Client: The target is a GCN5 family acetyltransferase from Rossellomorea marisflavi.

Target sequence: MILPPHNGVIVTRDFDQSRLMEIQEVYHSVGWNKHSLDVILEIYRKSNVFSMVYVDGRVRGMGRALSDGVFNAAIYDVVTHVDAQQQGLGARIMDDLLDQLAPVSCVHLIATTGNEGFYLKQGLSPLKTGMARYRNEKLEKEYLIKEK

Starting minibinder: NEIEEYRKYQYEEKVKRYLETIVNLLFEILKEDEKKAKIFLEIVVLFVKALFTDDKKERAKILKEIEKKIKKFKKYSPVLADFLSDFLEVIKKR

Co-folded model of the target and the binder:
């Protein structure tokens, strides 16, 4: 018999495809319901840096990044299960991702609305010259500067 | 011994998770592309057959057929073909 770690929290750096259903459950728990299994599989297989949090043997938090390993990385989808929030798991994910990305010159992300303070506490700063194009009108209205 | 029992348990749990995922993937594919879903299902049936075949020689034949069909399936979805290939490698370790 193998006992879980104290508090039952394990952080790994591997994407385990056998856990797709659990990963989907995390996305769905925070209202991201367009994450079908094949979409999740595709975006994770196209990512190359992961931080995956297990609580009591189930996936309860994720973070992923795309990195060239030298100059640039983009962090996406730092998400914790609604039932596991307020336990510092998001901070652990970010700490682990930033540790893995320590040799990379530029690490970027776009915070979801209202979560900017969390990333400031993780040592990130707002960008002065961020530029984006969104194909979805809702995302455009939410994230792009409208005035001009 | 306890180490072998633990490894068998972990293998069985991993296979269960893959099978659950496969069933749900099939339903997602069926909504979008009936031809892709049919080919995917053919591969799934072979996986189930391999899991219930105890004769090593016959199981090896089934595993080889699975590999061949996964290669042909790649034109429909490289991502799903890679997923099925990973599951094939899990099954081979039994």
């Amino acid at each position: 018999m193998i006992l879980p770690p104290h508090n039952g929290v394990i952080v790994t750096r591997d994407f385990d495809q056998s856990r797709l259903m659990e990963i989907q459950e995390v996305y769905h728990s925070v209202g991201w319901n367009k994450h079908s299994l094949d979409v999740i599989l595709e975006i994770y297989r196209k990512s190359n840096v992961f931080s995956m949090v297990y609580v009591d043997g189930r996936v309860r938090g994720m973070g992923r990044a795309l990195s060239d390993g030298v100059f640039n990385a983009a962090i996406y989808d730092v998400v914790t299960h609604v039932d596991a929030q307020q336990q510092g798991l998001g901070a652990r994910i970010m700490d682990d991702l930033l540790d893995q990305l320590a040799p990379v010159s530029c690490v970027h992300l776009i915070a979801t609305t209202g979560n900017e303070g969390f990333y400031l506490k993780q040592g990130l700063s707002p960008l002065k010259t961020g530029m984006a194009r969104y194909r979805n009108e809702k995302l455009e209205k939410e994230y792009l500067i409208k005035e001009k | 011994n306890e180490i072998e029992e633990y490894r068998k348990y972990q293998y069985e749990e991993k296979v269960k998770r893959y099978l659950e995922t496969i069933v749900n993937l099939l339903f997602e594919i069926l909504k979008e592309d009936e031809k892709k879903a049919k080919i995917f299902l053919e591969i799934v049936v072979l996986f189930v057959k391999a899991l219930f075949t105890d004769d090593k020689k016959e199981r090896a034949k089934i595993l080889k057929e699975i590999e061949k069909k996964i290669k042909k399936f790649k034109k429909y979805s490289p991502v799903l073909a890679d997923f099925l290939s990973d599951f094939l490698e899990v099954i081979k370790k039994r």

Consultant: All structures and binding effects here are computed rather than measured.

Client: Would Y18A/D86E disrupt binding to the target?

Consultant: Yes, severely: no reliable complex is predicted. Binder Y18 rests against target S18, while D86 hydrogen-bonds to target Q17 and forms a salt bridge with R45. Alanine removes the ring and glutamate lengthens the acid's reach; either could be responsible.

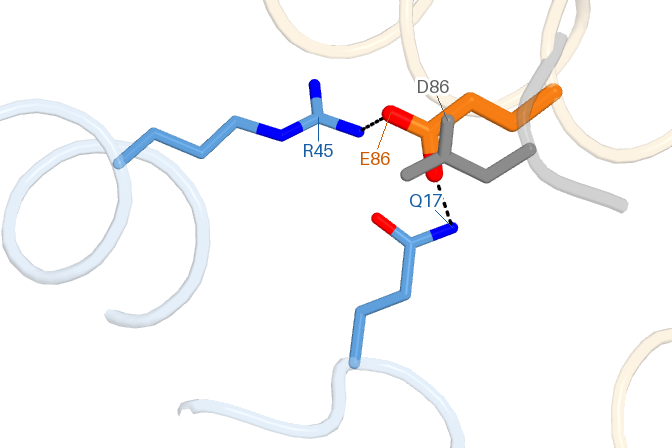
D86E beside target Q17 and R45, with the old side chain gray, the new orange and target residues blue. Only one of the repeated predictions is pictured each time, with dashes for its possible hydrogen bonds; the description keeps to bonds found in a majority of the models.

Client: Does E28Y/V79R/F83W improve binding?

Consultant: No, predicted binding is far worse, with no dependable placement. Originally, binder E28 hydrogen-bonds to the backbone of target L37 and D38, V79 meets target L41 and E42, and F83 meets target Q17, L20 and L41. Three larger side chains may crowd these sites.

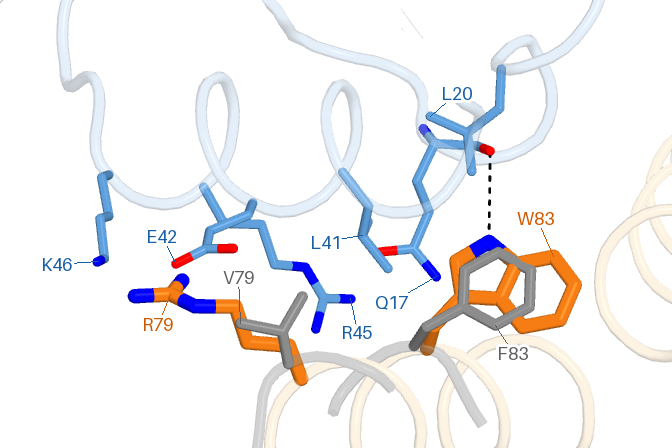
F83W and V79R near target Q17, L20, L41, E42, R45 and K46.

Client: I need something at least as good as the best design so far. Does F52E/V79L clear that bar?

Consultant: Yes, it is predicted to surpass it, so both substitutions carry forward. Binder position 52 stays off the interface. L79 keeps valine's partners, target L41 and E42, and may fit them more snugly, though its effect isn't isolated. Binder K14 also gains contact with target S18.

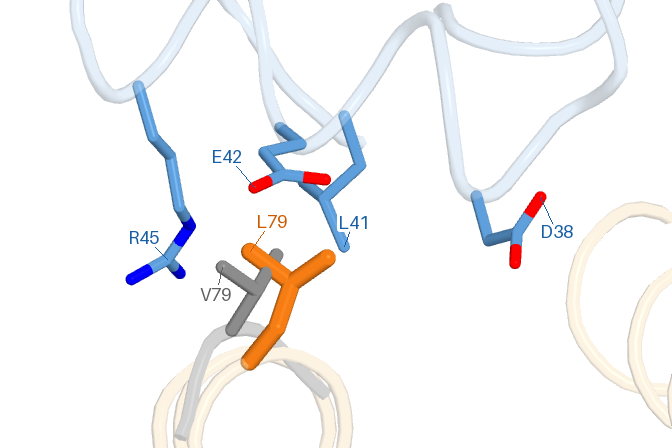
V79L beside target D38, L41, E42 and R45.

Client: Does R17N/N24Y/F83W weaken or strengthen the association?

Consultant: It weakens the modelled association. Binder Y24 still meets target M21, and W83 keeps phenylalanine's partners. The clearest loss is at binder 17: short, neutral asparagine gives up arginine's salt bridge with target D16 and hydrogen bond to S18.

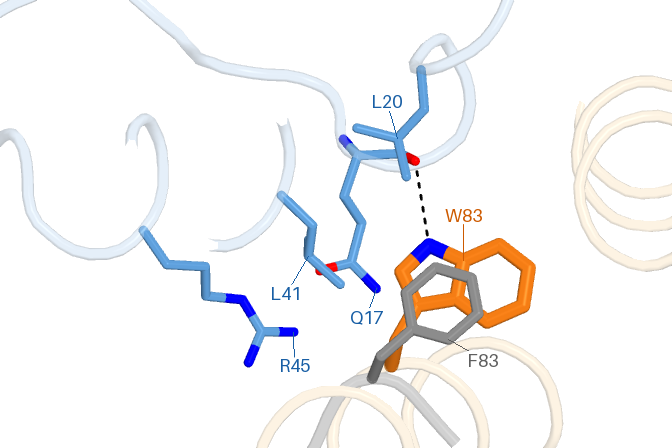
F83W among target Q17, L20, L41 and R45.

Client: Would R17W/Y18K/L79V count as affinity-maturing?

Consultant: No, predicted affinity erodes sharply, and the binder finds no convincing position. The candidate removes binder R17's charge and the Y18 side chain that hydrogen-bonds to target Q17. Valine at 79 was compatible with the starting complex, which points suspicion toward the other two substitutions.

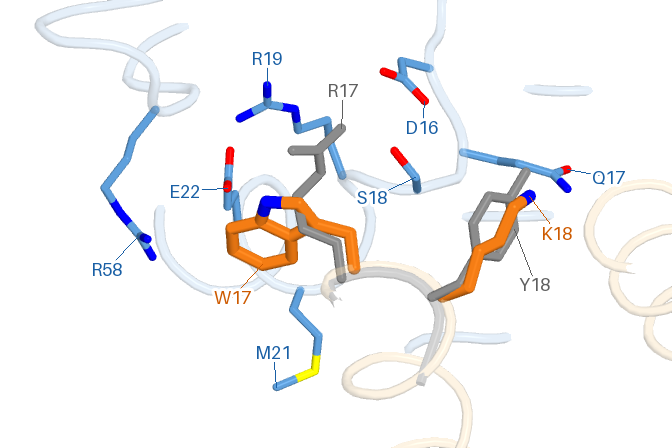
R17W and Y18K laid onto the earlier design's pose, near target D16, Q17, S18 and R19.

Client: Is binding increased, decreased or unchanged with L25I/L79F?

Consultant: Greatly decreased, by prediction. Binder I25 keeps target L37 but loses D38, while F79 extends beyond target L41 and E42 to R45 and K46. That wider reach doesn't explain the drop; the ring, or isoleucine's branching near the backbone, may fit poorly.

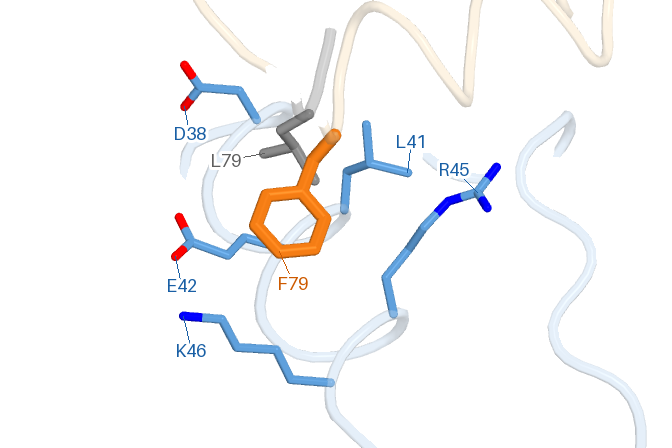
L79F beside target L41, E42, R45 and K46.

Client: Would T21A/E28R/K61R disrupt binding?

Consultant: Yes, the predicted disruption is large. Binder A21 loses threonine's contact with target L20. R28 replaces a like-charge encounter with target D38 by a salt bridge, but surrenders the backbone hydrogen bonds and L37 contact, which may matter more. Binder position 61 remains away from the target.

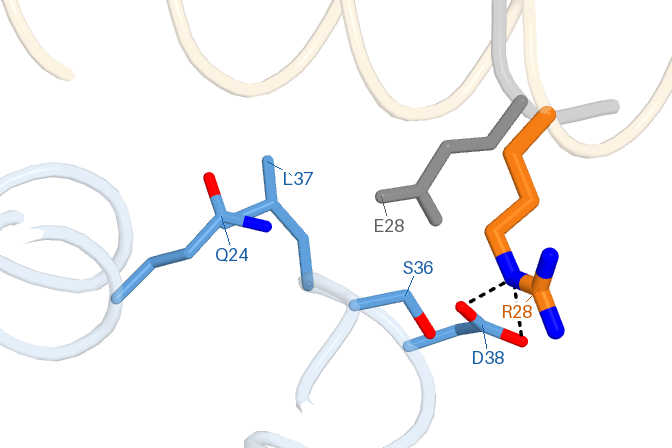
E28R beside target Q24, S36, L37 and D38.

Client: Does Q10E/V15S/L63A improve binding?

Consultant: Yes, predicted binding improves, and this becomes the best design so far. Binder E10 gains contact with target I2, and R17 adds a hydrogen bond to target S18's backbone, although F83 loses one to target Q17. Binder positions 15 and 63 make no lasting contact, so any contribution from them is probably indirect.

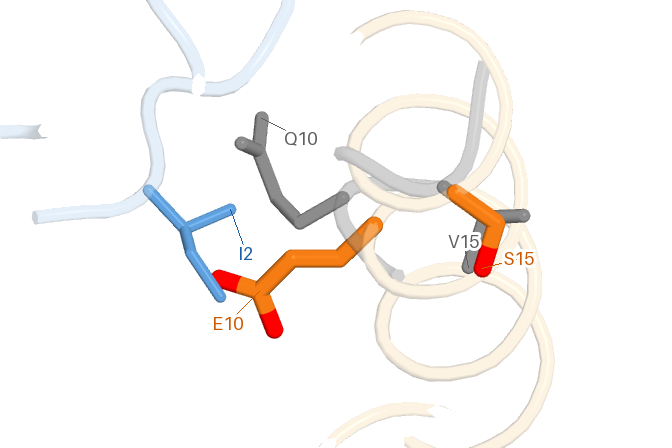
Q10E and V15S, with target I2.

Client: Is E2S/V90H/I91V at least as good as that design?

Consultant: Yes, it roughly matches it in the predictions, but isn't carried forward. None of these binder positions engages the target steadily, before or after. One hydrogen bond to target Q17 is lost, from binder D86, and another appears, from F83's backbone.

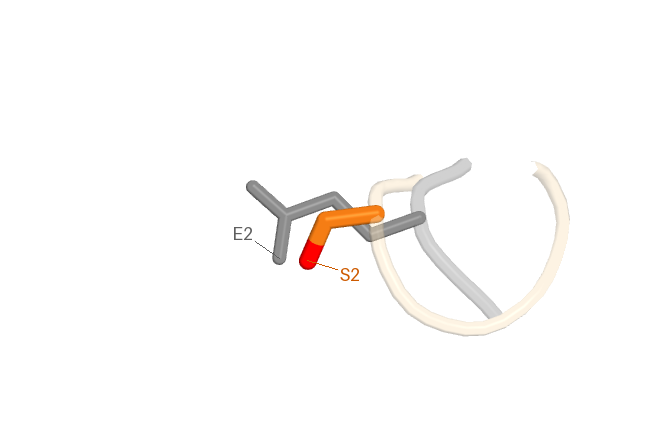
E2S, with no target residue close enough to draw.

Client: Does E10D/Y18S/D82Y weaken or strengthen the association?

Consultant: It is predicted to weaken it greatly, leaving no trustworthy arrangement. Binder D82 only grazes target R45, whereas E10 touches target I2 and Y18 lies against target Q17 and S18. Serine keeps a hydroxyl but lacks tyrosine's reach and ring, a plausible though unisolated cause.

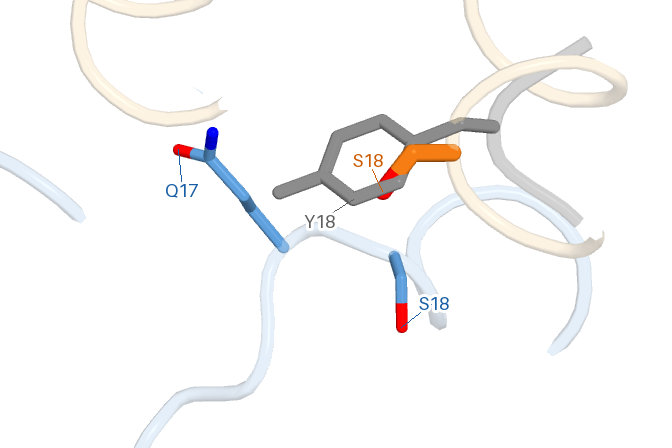
Y18S beside target Q17 and S18.

Client: Would Y9I/E10M/Y18R mature affinity?

Consultant: No, expected affinity falls steeply, again without a reliable complex. Binder Y9 has no steady partner to lose, but E10 and Y18 do. Alanine, lysine, serine and arginine at binder 18 all accompany this outcome, suggesting that tyrosine matters, although other substitutions are always present.

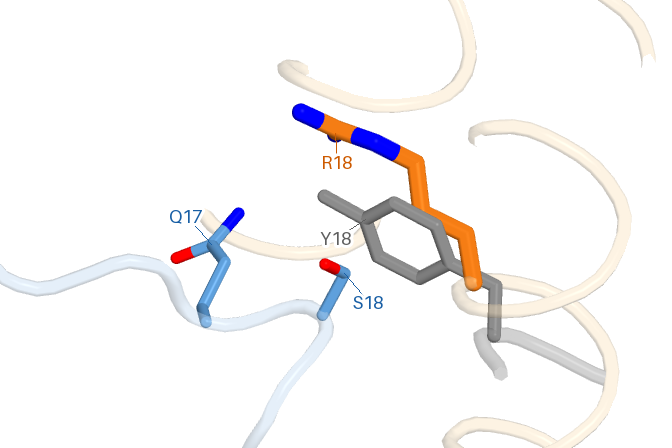
Y18R beside target Q17 and S18.

Client: How would you classify the effect of N24F/F83I on binding?

Consultant: As a large predicted decrease. Binder F24 still touches target M21, but I83 retains only target Q17, losing L20 and L41. Isoleucine seems too short to span that hydrophobic patch. Binder Y18 also loses its hydrogen bond to target Q17.

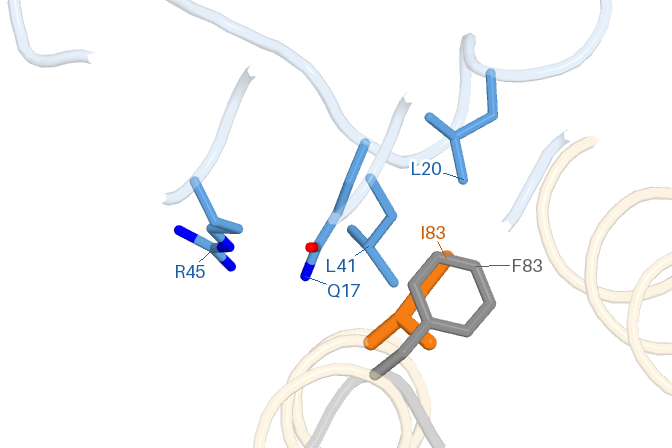
F83I among target Q17, L20, L41 and R45.

Client: Would I39A/A60E disrupt binding?

Consultant: No, modelled binding looks undisturbed, and the best design so far stays. These binder positions, in helices 2 and 3, remain off the interface. Binder R17 loses its hydrogen bond to target S18's backbone at no evident cost.

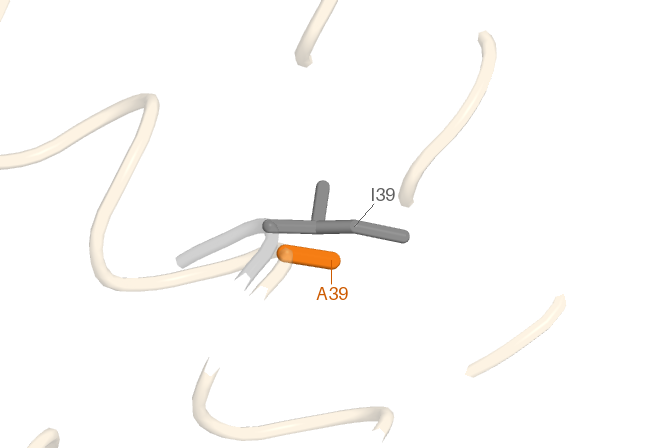
I39A, with no target residue close enough to draw.

Client: Does R17W/T21D improve binding?

Consultant: No, predicted binding is much worse, with no credible docking. Tryptophan cannot reproduce binder R17's salt bridge with target D16, and aspartate would put a charge where binder T21 meets hydrophobic target L20. Either could unsettle the complex.

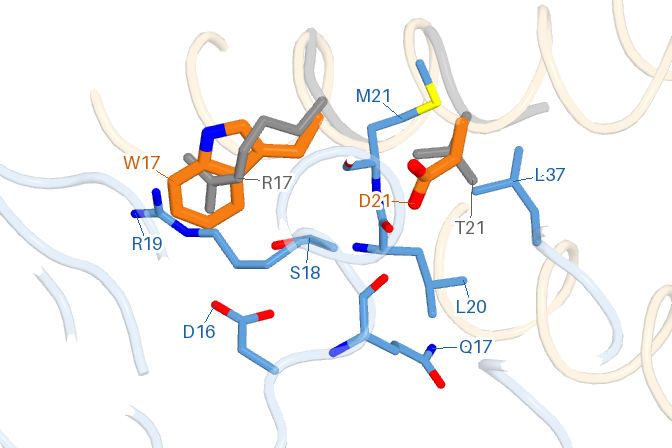
R17W and T21D laid onto the earlier design's pose, near target D16, S18, R19 and L20.

Client: Does K14W/D86F at least match the best design so far?

Consultant: No, it is predicted to fall short. Binder W14 retains contact with target S18, but F86 merely brushes target Q17, losing aspartate's hydrogen bond there and its salt bridge with target R45. Binder R17's bridge to target D16 also disappears. These polar losses probably outweigh the new contacts elsewhere.

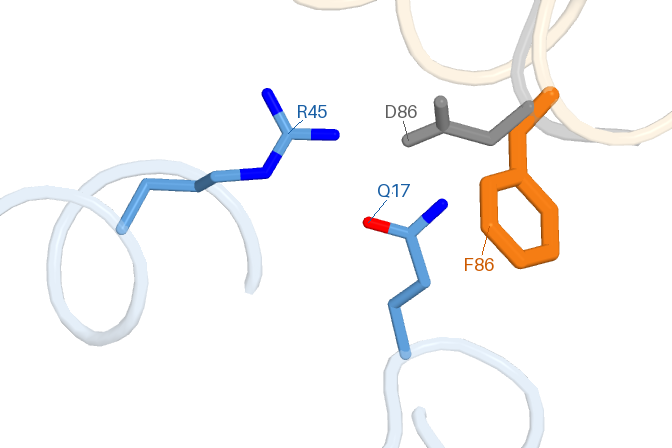
D86F beside target Q17 and R45.

Client: Does E10W/R17S/D82Y weaken or strengthen the association?

Consultant: It weakens the computed association considerably. Binder W10 spreads across target I2, L3 and P4, and Y82 hydrogen-bonds to target R45, but binder D86 loses its salt bridge there. S17 keeps only a contact with target S18. Binder K14 takes over the pairing with target D16, apparently without making up for the losses.

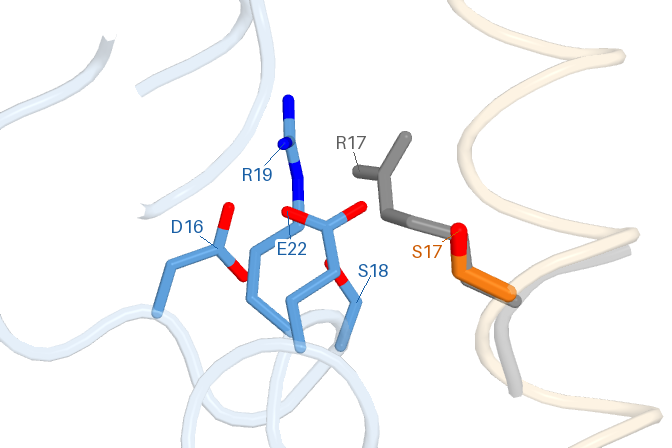
R17S near target D16, S18, R19 and E22.

Client: Which design is best overall?

Consultant: The one combining F52E/V79L with Q10E/V15S/L63A. Its modelled interface is confident, and its predicted binding is far better than the starting design's.

Final sequence: NEIEEYRKYEYEEKSKRYLETIVNLLFEILKEDEKKAKIFLEIVVLFVKALETDDKKERAKIAKEIEKKIKKFKKYSPLLADFLSDFLEVIKKR

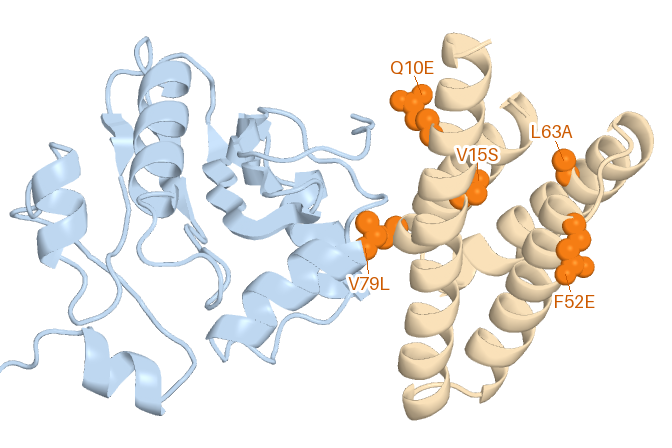
The final complex, with the target pale blue, the binder pale orange and side chains that differ from the start as orange spheres.

Client: What does this target want from a binder?

Consultant: The predictions favor an interface carried by binder helices 1 and 4, though grouped substitutions leave each position's role an inference.

On helix 1, they favor arginine at 17 for target D16 and S18, and tyrosine at 18 for target Q17 and S18. Binder T21 and L25 supply uncharged contacts with target L20 and L37, E28 accepts a hydrogen bond from target L37's backbone, and E10 reaches target I2.

On helix 4, they favor leucine at 79 against target L41 and E42, phenylalanine at 83 across target L20 and L41, and aspartate at 86 for target Q17 and R45.

They disfavor candidates that replace binder R17 or Y18, shrink F83, reverse E28's charge or trade polar partnerships for aromatic bulk. Binder positions away from the target appear more forgiving.